# Designing a minibinder for a Capnocytophaga HEAT repeat protein

The target is a HEAT repeat domain-containing protein from Capnocytophaga.

Target sequence: MEEQIQELLNSIPQGVTYTTFPEELEPEDISQERIDGLKKLLTHEDVFIELSAAKLLCAWGIDEGFKALIQLYEAGKTEGYFTHRLHGYEGTAEQLLWVLLCYQSTKEEISEEAGEKAQQQIRPYVKQLLQKVHNPEQWKKYVEGIIN

Starting binder sequence: GHYRNRRYLMGHVQQQSTLVVLYEHGVDEYDRDDKEELLELTEIQHRGAEAFIIRLERARERGEPDSQEWIEISQEIVATYEGIMADLRRRLA

Structure prediction before any mutation:
């Protein structure tokens, strides 16, 4: 993976101590240059790079990331990319569910109206992903308001 | 703030789900090195969840909504990790 692409997808800016996951970065620690670079990756030929960029942008509440992620999911292009080394645990459904919930939360922080729209947008995908996660009972109480 | 803590909670929920699956589905089959790796991963997440509870306690003091509920959820996550770590330590002794 090209070093510039790896930095866009995975870096934690110097001085950030509240998370080790790029998906959890707050807006003040996300440069516009990083967002623009990730948007260019949404047309990358390598599906893993495209998916990783879409997932990250989605978690940050960026509409283009959400749309790209859902297009990949609906096309059947997301499966198998997040296999854990131990036991071969394949965690794509959990990763998608996680960042869709982040998307809704980020939109709700903007406004009640944006949060409600995001909730409606993710609801069918959250329902589908709950059927694919390994332990759906562990997730149900955290998604209850979205799926009902 | 409240929305940031909600997103951090979802990260802890996602990590706990992963570790529970790795433990429940593999622990009877893992060799010693893989058990040691799972223990290390669980210890890291356990420390993070404990630190997150402290952050949530401060949010409760500020009157942020849902903080008590999220503390309780995070305490359940910590307890789950402690059970996994205790069993792995026993198996590795």
């Amino acid at each position: 993976m090209e070093e510039q692409i790896q930095e866009l997808l995975n870096s934690i800016p110097q001085g950030v101590t509240y998370t080790t996951f790029p998906e959890e970065l707050e807006p003040e620690d996300i440069s516009q240059e990083r967002i623009d670079g990730l948007k260019k990756l949404l047309t990358h030929e390598d599906v893993f790079i495209e998916l990783s960029a879409a997932k990250l942008l989605c978690a940050w509440g960026i509409d283009e990331g959400f749309k790209a992620l859902i297009q990949l999911y609906e096309a059947g292009k997301t499966e198998g990319y997040f296999t854990h080394r131990l036991h071969g645990y394949e965690g794509t459904a959990e990763q998608l569910l996680w960042v869709l919930l982040c998307y809704q939360s980020t939109k709700e922080e903007i406004s009640e109206e944006a949060g409600e729209k995001a909730q409606q947008q993710i609801r069918p995908y959250v329902k589908q992903l709950l059927q694919k996660v390994h332990n759906p009972e562990q997730w149900k109480k955290y998604v209850e308001g979205i799926i009902n | 703030g409240h929305y940031r803590n909600r997103r951090y909670l979802m990260g802890h929920v996602q990590q706990q789900s992963t570790l529970v699956v790795l433990y429940e589905h593999g622990v009877d089959e893992y060799d010693r090195d893989d058990k040691e790796e799972l223990l290390e991963l669980t210890e890291i997440q356990h420390r993070g969840a404990e630190a997150f509870i402290i952050r949530l306690e401060r949010a409760r003091e500020r009157g942020e909504p849902d903080s008590q509920e999220w503390i309780e959820i995070s305490q359940e996550i910590v307890a789950t990790y402690e059970g996994i770590m205790a069993d792995l330590r026993r198996r590795l002794a």

Nothing here rests on measurement; every structure and every effect on binding is a computed prediction.

## The binder's first helix

What effect does p.Tyr8Leu have on the binder's affinity for the target? Predicted affinity increases. In the first helix, binder Tyr8 lies against target Tyr18, Glu24 and Glu26 and hydrogen bonds to Glu26, whereas leucine keeps only the Glu24 contact. A smaller side chain may fit more easily here, though the contacts alone do not explain the gain. This design becomes the parent, the best so far and the base for further mutations.

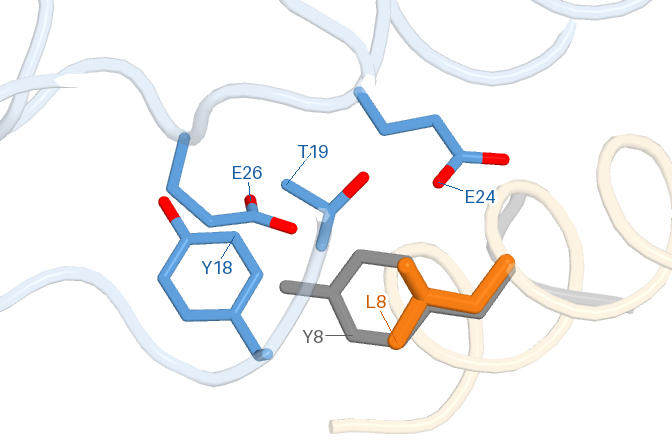
The p.Tyr8Leu site, with the old side chain in gray, the new one in orange, and target Tyr18, Thr19, Glu24 and Glu26 in blue. Throughout, dashed lines are the polar contacts of just the one model drawn; the text goes by what most predictions agree on, which may be fewer bonds.

What consequence do p.Arg4Thr, p.Arg6Ile and p.Leu41Lys have for binding? Essentially none is predicted, so the parent stays. The binder gives up salt bridges from Arg4 to target Glu26, Glu28 and Glu109, and from Arg6 to target Glu108. Its position 41, in the second helix, had little contact to lose. Binder Arg55 replaces Arg7 as a partner for target Glu26, which may cushion the losses.

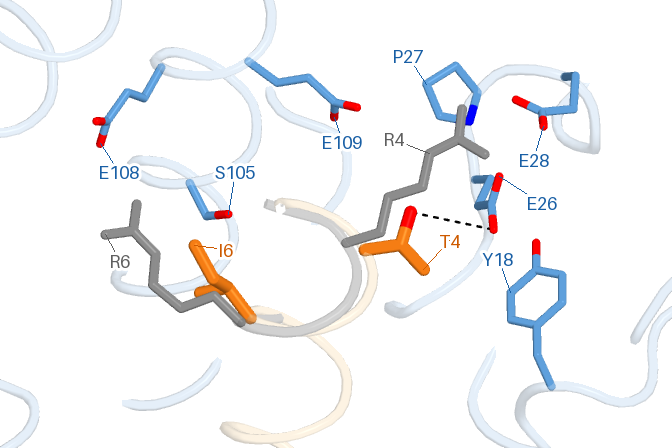
The mutations p.Arg4Thr and p.Arg6Ile, with target Glu26, Glu28, Ser105, Glu108 and Glu109.

In which direction do p.Arg4Lys, p.Leu9Phe and p.Leu22Phe shift affinity? Sharply downward, by prediction, and the design is set aside. Binder Lys4 rests on target Tyr18 and Glu26 without arginine's salt bridges. Binder Phe9 presses more fully on target Tyr142, and Phe22 meets target His84, Leu86 and Tyr89 as leucine did. The larger rings may crowd the interface, but no single mutation can be blamed.

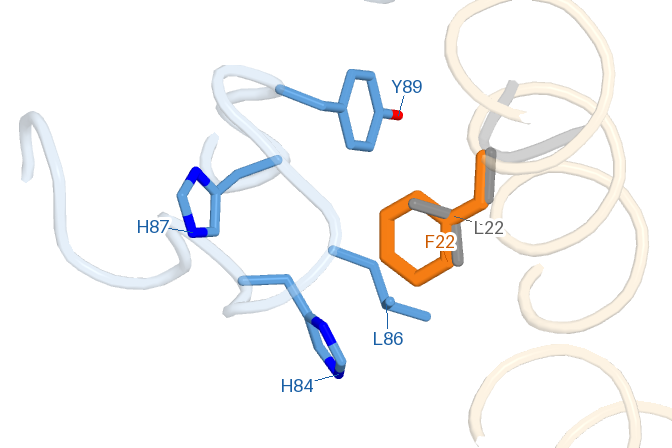
The p.Leu22Phe site, with target His84, Leu86, His87 and Tyr89.

Do p.Val21Tyr, p.Asp33Glu and p.Ile73Gln damage binding? They don't; predicted binding improves, and all three enter the parent. Binder Tyr21 offers a broader surface than valine to the same target residues, Tyr89 and His134. In the third helix, Gln73 adds a hydrogen bond to target Tyr142, while Glu33 in the second makes no lasting contact. Binder His25 also gains a backbone hydrogen bond to target His87. Positions 21 and 73 are the likelier contributors, but their effects cannot be separated.

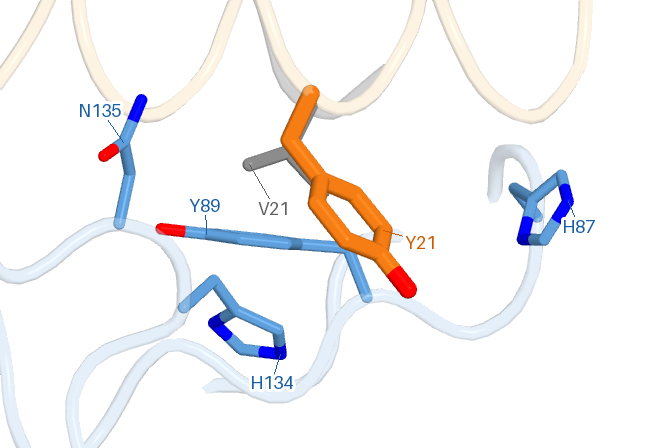
The p.Val21Tyr site, with target His87, Tyr89, His134 and Asn135.

How do p.Tyr3Leu, p.Gln16Ser and p.Tyr21Leu affect affinity? Computed affinity decreases greatly, so the parent is kept. Binder Leu3 still meets target Glu108 and Glu109, Leu21 still meets target Tyr89 and His134, and position 16 stays out of steady contact. Elsewhere, packing disappears between binder Val13 and target Trp139, and between binder Gln73 and target Lys141. Leucine may be a poor substitute for a flat ring at one or both tyrosine sites.

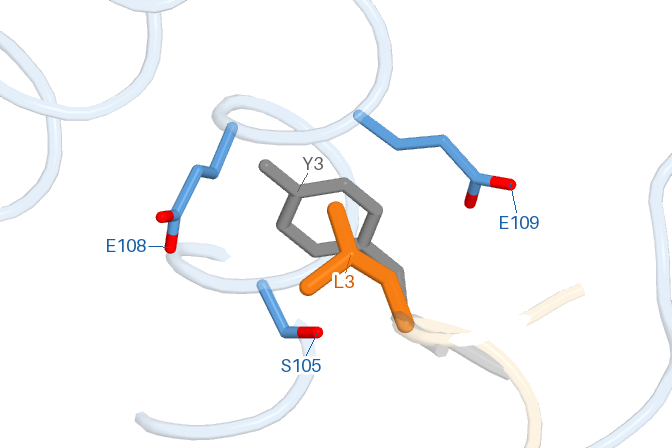
The p.Tyr3Leu site, with target Ser105, Glu108 and Glu109.

## Around the target's loop from His84 to Tyr89

What do p.Tyr30Phe, p.Leu38Phe and p.Gln45Val mean for binding? Modelled binding is about unchanged, and none is retained. Both new phenylalanines lie against target Leu86, but binder position 30, in a loop, loses target His87, and position 45 loses a faint contact with target Phe21. The salt bridge from binder Asp34 to target Arg85 also goes. Keeping Leu86 covered with nonpolar groups may be enough here.

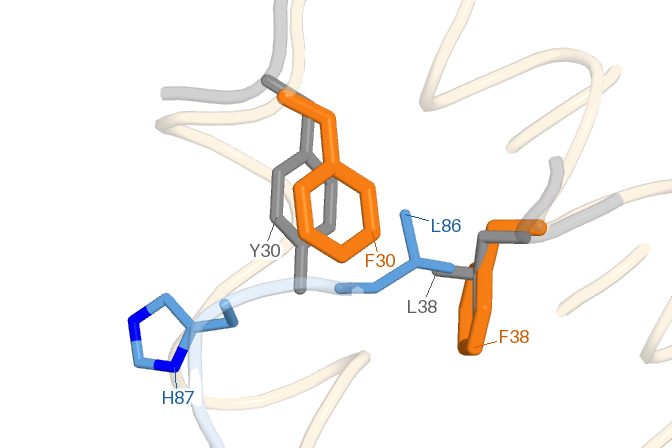
The mutations p.Tyr30Phe and p.Leu38Phe, with target Leu86 and His87.

Which way does affinity move with p.Leu8Pro, p.Glu29Lys and p.Glu37Met? Downward; it is expected to drop, and the parent stands. Binder Met37 touches target Arg85 and Leu86 but cannot form glutamate's salt bridge, and binder Asp34 loses its bridge to Arg85 too. Binder Pro8 only grazes target Glu24, and position 29 has no stable contact either way. An unpaired Arg85 or a helix strained by proline could account for the decline.

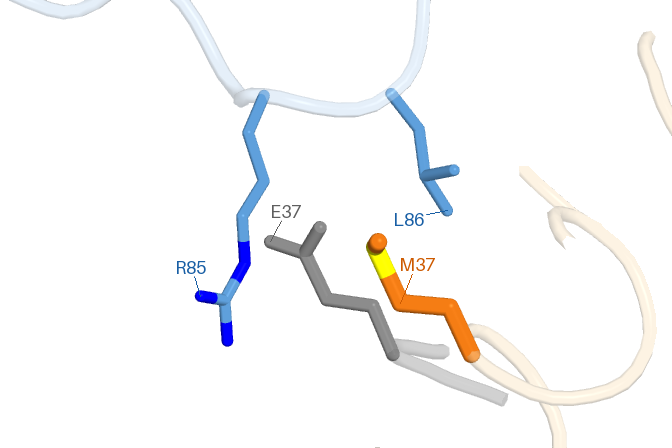
The p.Glu37Met site, with target Arg85 and Leu86.

Does p.Leu22Asp damage binding? It does; predicted binding suffers, and leucine stays. Binder Leu22 nestles among target His84, Leu86 and Tyr89, whereas aspartate reaches only Leu86, and nearby binder His25 lets go of target His87. Because this mutation comes alone, the cost traces to position 22, probably because a short, charged side chain is poorly suited to a largely nonpolar patch.

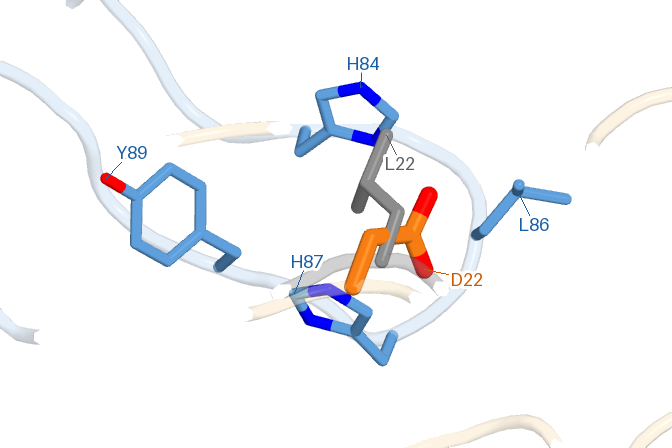
The p.Leu22Asp site, with target His84, Leu86, His87 and Tyr89.

What is the effect of p.Leu8His, p.Leu22Ile and p.Glu76Tyr on affinity? None is discernible in the prediction, so the parent remains. Binder Ile22 preserves leucine's contacts, consistent with a preference for aliphatic side chains there. Binder His8 adds hydrogen bonds to target Glu24 and Glu26, but binder Arg7 loses its salt bridge to Glu26, perhaps an even trade. Binder position 76 loses only a glancing contact with target Lys141.

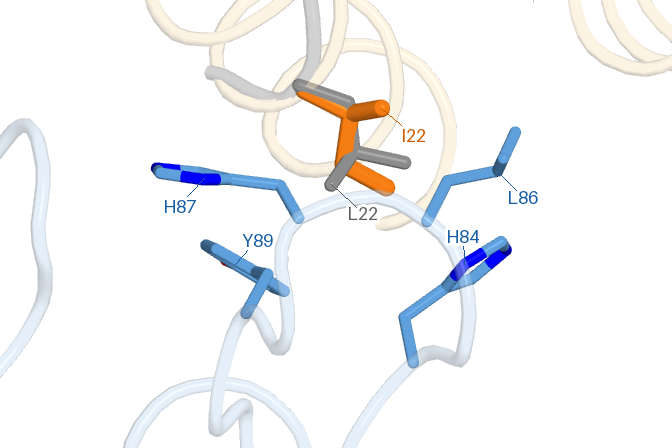
The p.Leu22Ile site, with target His84, Leu86, His87 and Tyr89.

What follows for binding from p.His25Tyr? Computed binding is much the same, and histidine is kept. Either binder residue leans on target His87 and makes a backbone hydrogen bond to it. That bond needs no particular side-chain group, which may be why one ring can stand in for another.

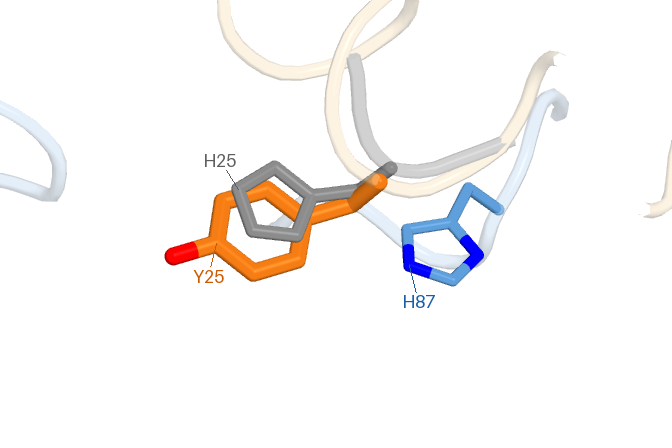
The p.His25Tyr site, with target His87.

## The ends and middle of the first helix and the loop beyond

In which direction does p.Tyr3Phe shift affinity? In neither; predicted affinity holds, as does the parent. Binder Phe3 keeps the packing against target Glu108 and Glu109 and adds a backbone hydrogen bond to target Ser105. The tyrosine hydroxyl appears dispensable, with the ring supplying the contact surface.

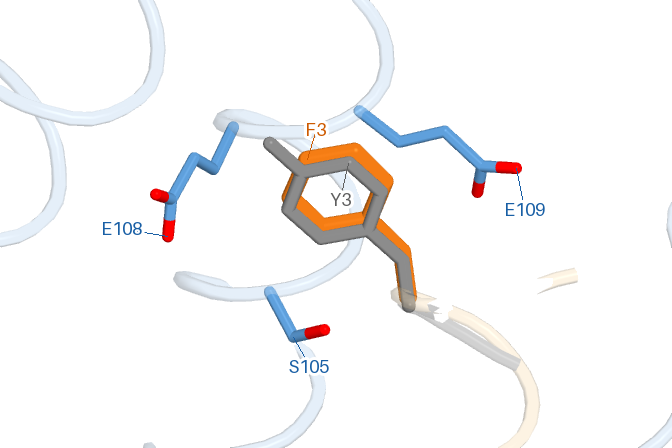
The p.Tyr3Phe site, with target Ser105, Glu108 and Glu109.

Does p.His25Ser harm binding? It doesn't; modelled binding is stable, though the mutation is not adopted. Binder Ser25 only brushes target His87, having lost both the packing and the backbone hydrogen bond. With histidine, tyrosine and serine faring alike, this position seems to contribute little.

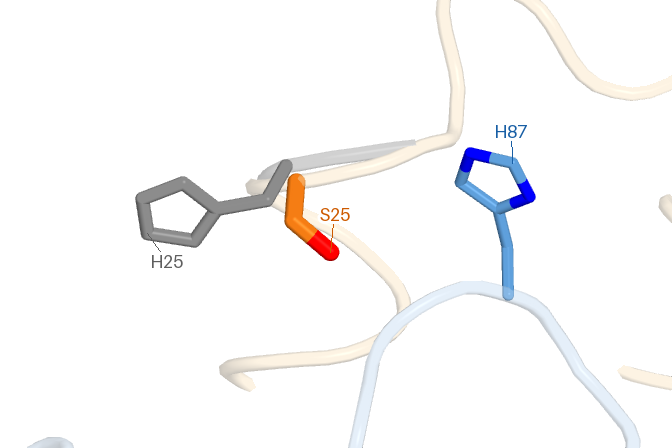
The p.His25Ser site, with target His87.

How does affinity respond to p.Gln14Phe, p.Leu38Pro and p.Glu76Phe? No clear effect is predicted, and the parent continues. Binder Phe14 adds target Gln95 to glutamine's contacts with target Glu94, Trp98 and Trp139, while Phe76 makes no steady contact. Binder Pro38 still touches target Leu86, but binder Tyr30 leaves that loop and Asp34 loses its salt bridge to target Arg85. A gain at one site might be masking a loss at another.

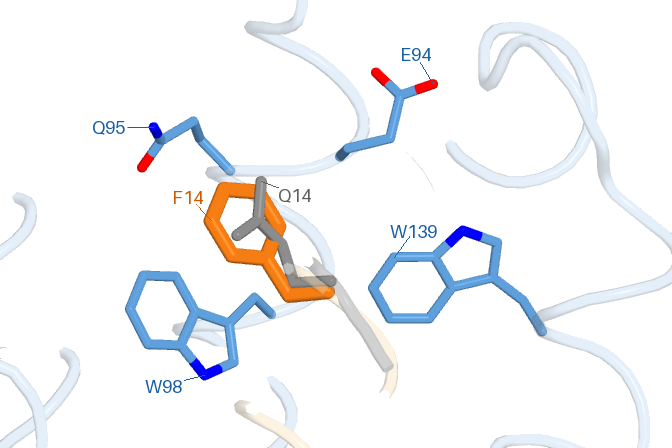
The p.Gln14Phe site, with target Glu94, Gln95, Trp98 and Trp139.

What consequence does p.Ser17Thr have for binding? Little or none is expected, so serine stays. Binder Ser17 hydrogen bonds to target Gln138, whereas threonine, with its extra methyl group, packs against it. The two interactions seem to be worth about the same.

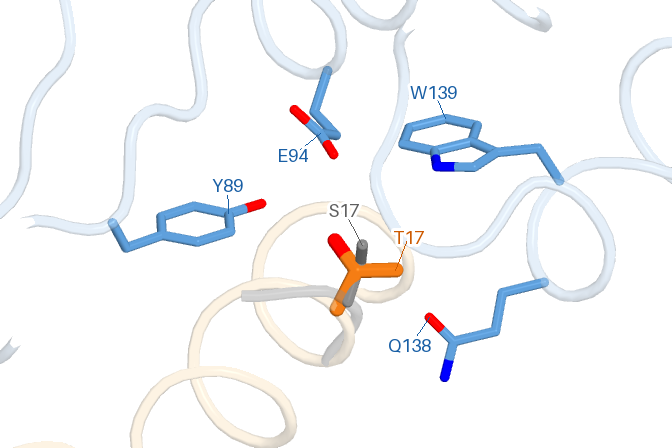
The p.Ser17Thr site, with target Tyr89, Glu94, Gln138 and Trp139.

Which way does p.Tyr30Met move affinity? Neither way, by prediction, and tyrosine remains. The ring of binder Tyr30 covers target Leu86 and His87, which the flexible methionine only skims, and binder His25 stops packing against His87 as well. This edge of the interface apparently tolerates looser contact.

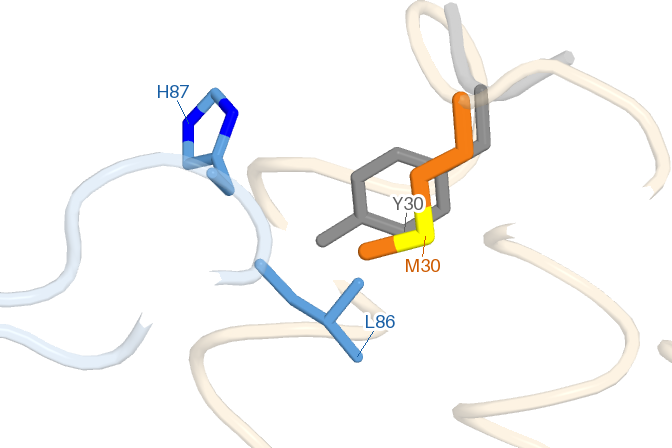
The p.Tyr30Met site, with target Leu86 and His87.

## The target's charged patches

Do p.Tyr3Phe, p.Arg4Lys and p.Tyr21Phe impair binding? They don't; predicted binding is stable, and the parent is unchanged. Both binder phenylalanines keep the tyrosines' packing partners, suggesting that the rings matter more than the hydroxyls. Binder Lys4 loses the salt bridge to target Glu28 and lies against target Tyr18 and Glu26. Its tolerance here hints that the earlier steep fall with p.Arg4Lys owed more to p.Leu9Phe or p.Leu22Phe, although the parent differed.

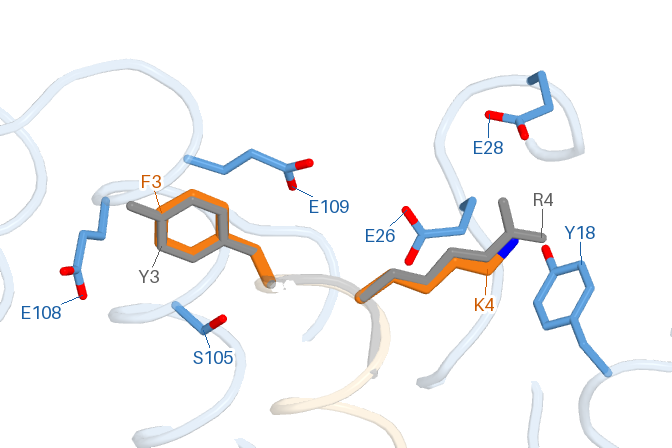
The mutations p.Arg4Lys and p.Tyr3Phe, with target Tyr18, Glu26, Glu28, Ser105, Glu108 and Glu109.

What effect does p.Arg7Ala have on affinity? Predicted affinity increases, and this design becomes the parent. Binder Arg7 forms salt bridges with target Glu26 and Glu109 and a hydrogen bond with target Ser105. Alanine instead sits against target Leu101 and Cys102, with a backbone hydrogen bond to target Trp98. The binder shifts position, and the backbone of its Gly1 and His2 now bonds to target Glu109. The small side chain plausibly lets the helix settle in a way that outweighs the lost charge pairs.

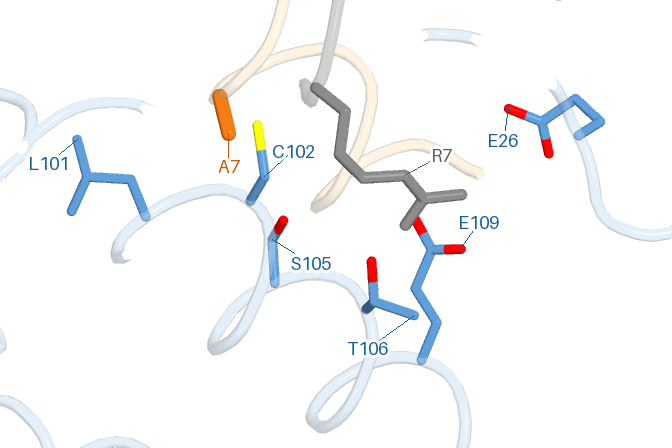
The p.Arg7Ala site, with target Glu26, Leu101, Cys102, Ser105 and Glu109.

What does p.Glu33Asp do to binding? Computed binding is about the same, and glutamate is kept. Either acid at binder position 33 makes only marginal contact with target Arg85. This reversal suggests that p.Asp33Glu had little part in the gain it once accompanied.

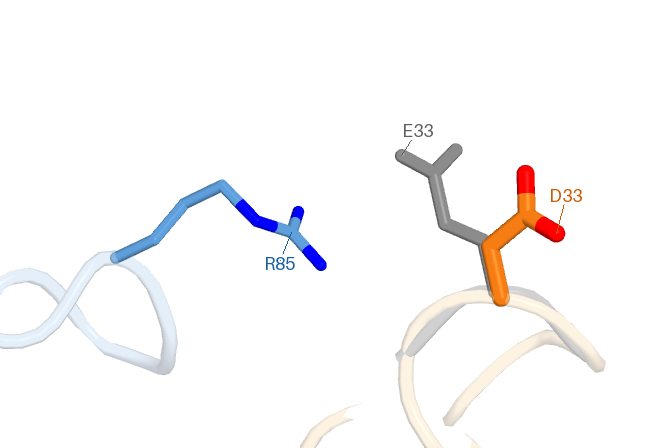
The p.Glu33Asp site, with target Arg85.

## The whole interface

The best design carries p.Arg7Ala, p.Tyr8Leu, p.Val21Tyr, p.Asp33Glu and p.Ile73Gln. It is predicted to bind far better than the starting design, and its interface is modelled with confidence.

Final binder sequence: GHYRNRALLMGHVQQQSTLVYLYEHGVDEYDREDKEELLELTEIQHRGAEAFIIRLERARERGEPDSQEWIEQSQEIVATYEGIMADLRRRLA

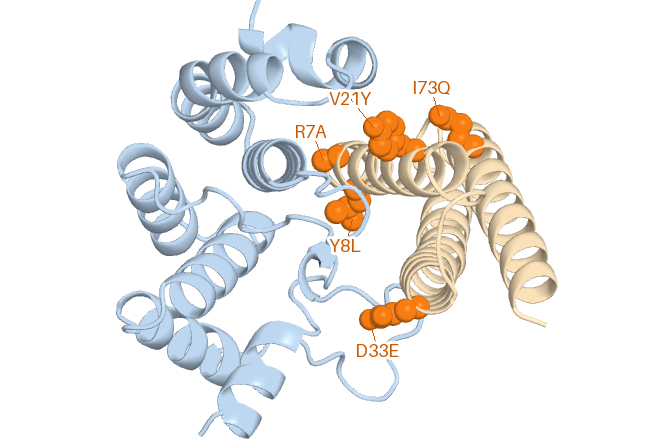
The final complex, with the target in pale blue, the binder in pale orange, and side chains that differ from the start as orange spheres.

What, then, does this target want from a binder? The predictions favor a first helix with modest nonpolar side chains at two positions: alanine at 7, against target Leu101 and Cys102, and leucine at 8, against target Glu24 and Trp98. Each outperforms a larger residue despite giving up polar interactions. They also favor leucine or isoleucine at binder position 22, facing target His84, Leu86 and Tyr89, and aromatic rings at binder positions 3 and 21, though the evidence for the rings comes partly from combined mutations.

In the final model, binder Met10 and Gln14 lie against target Trp139, Arg4 and Arg55 pair with target Glu26, and Asp34 and Glu37 pair with target Arg85. Keeping an acidic partner for Arg85 looks prudent, whereas binder positions 17, 25, 30 and 33 tolerate the alternatives tried.

The predictions argue against aspartate at binder position 22 and a return to arginine at 7 or tyrosine at 8. Less certainly, they discourage proline at 8, phenylalanine at 9 or 22, and replacing the rings at 3 and 21 with leucine. Overall, they appear to reward side chains that fit the surface more than additional salt bridges.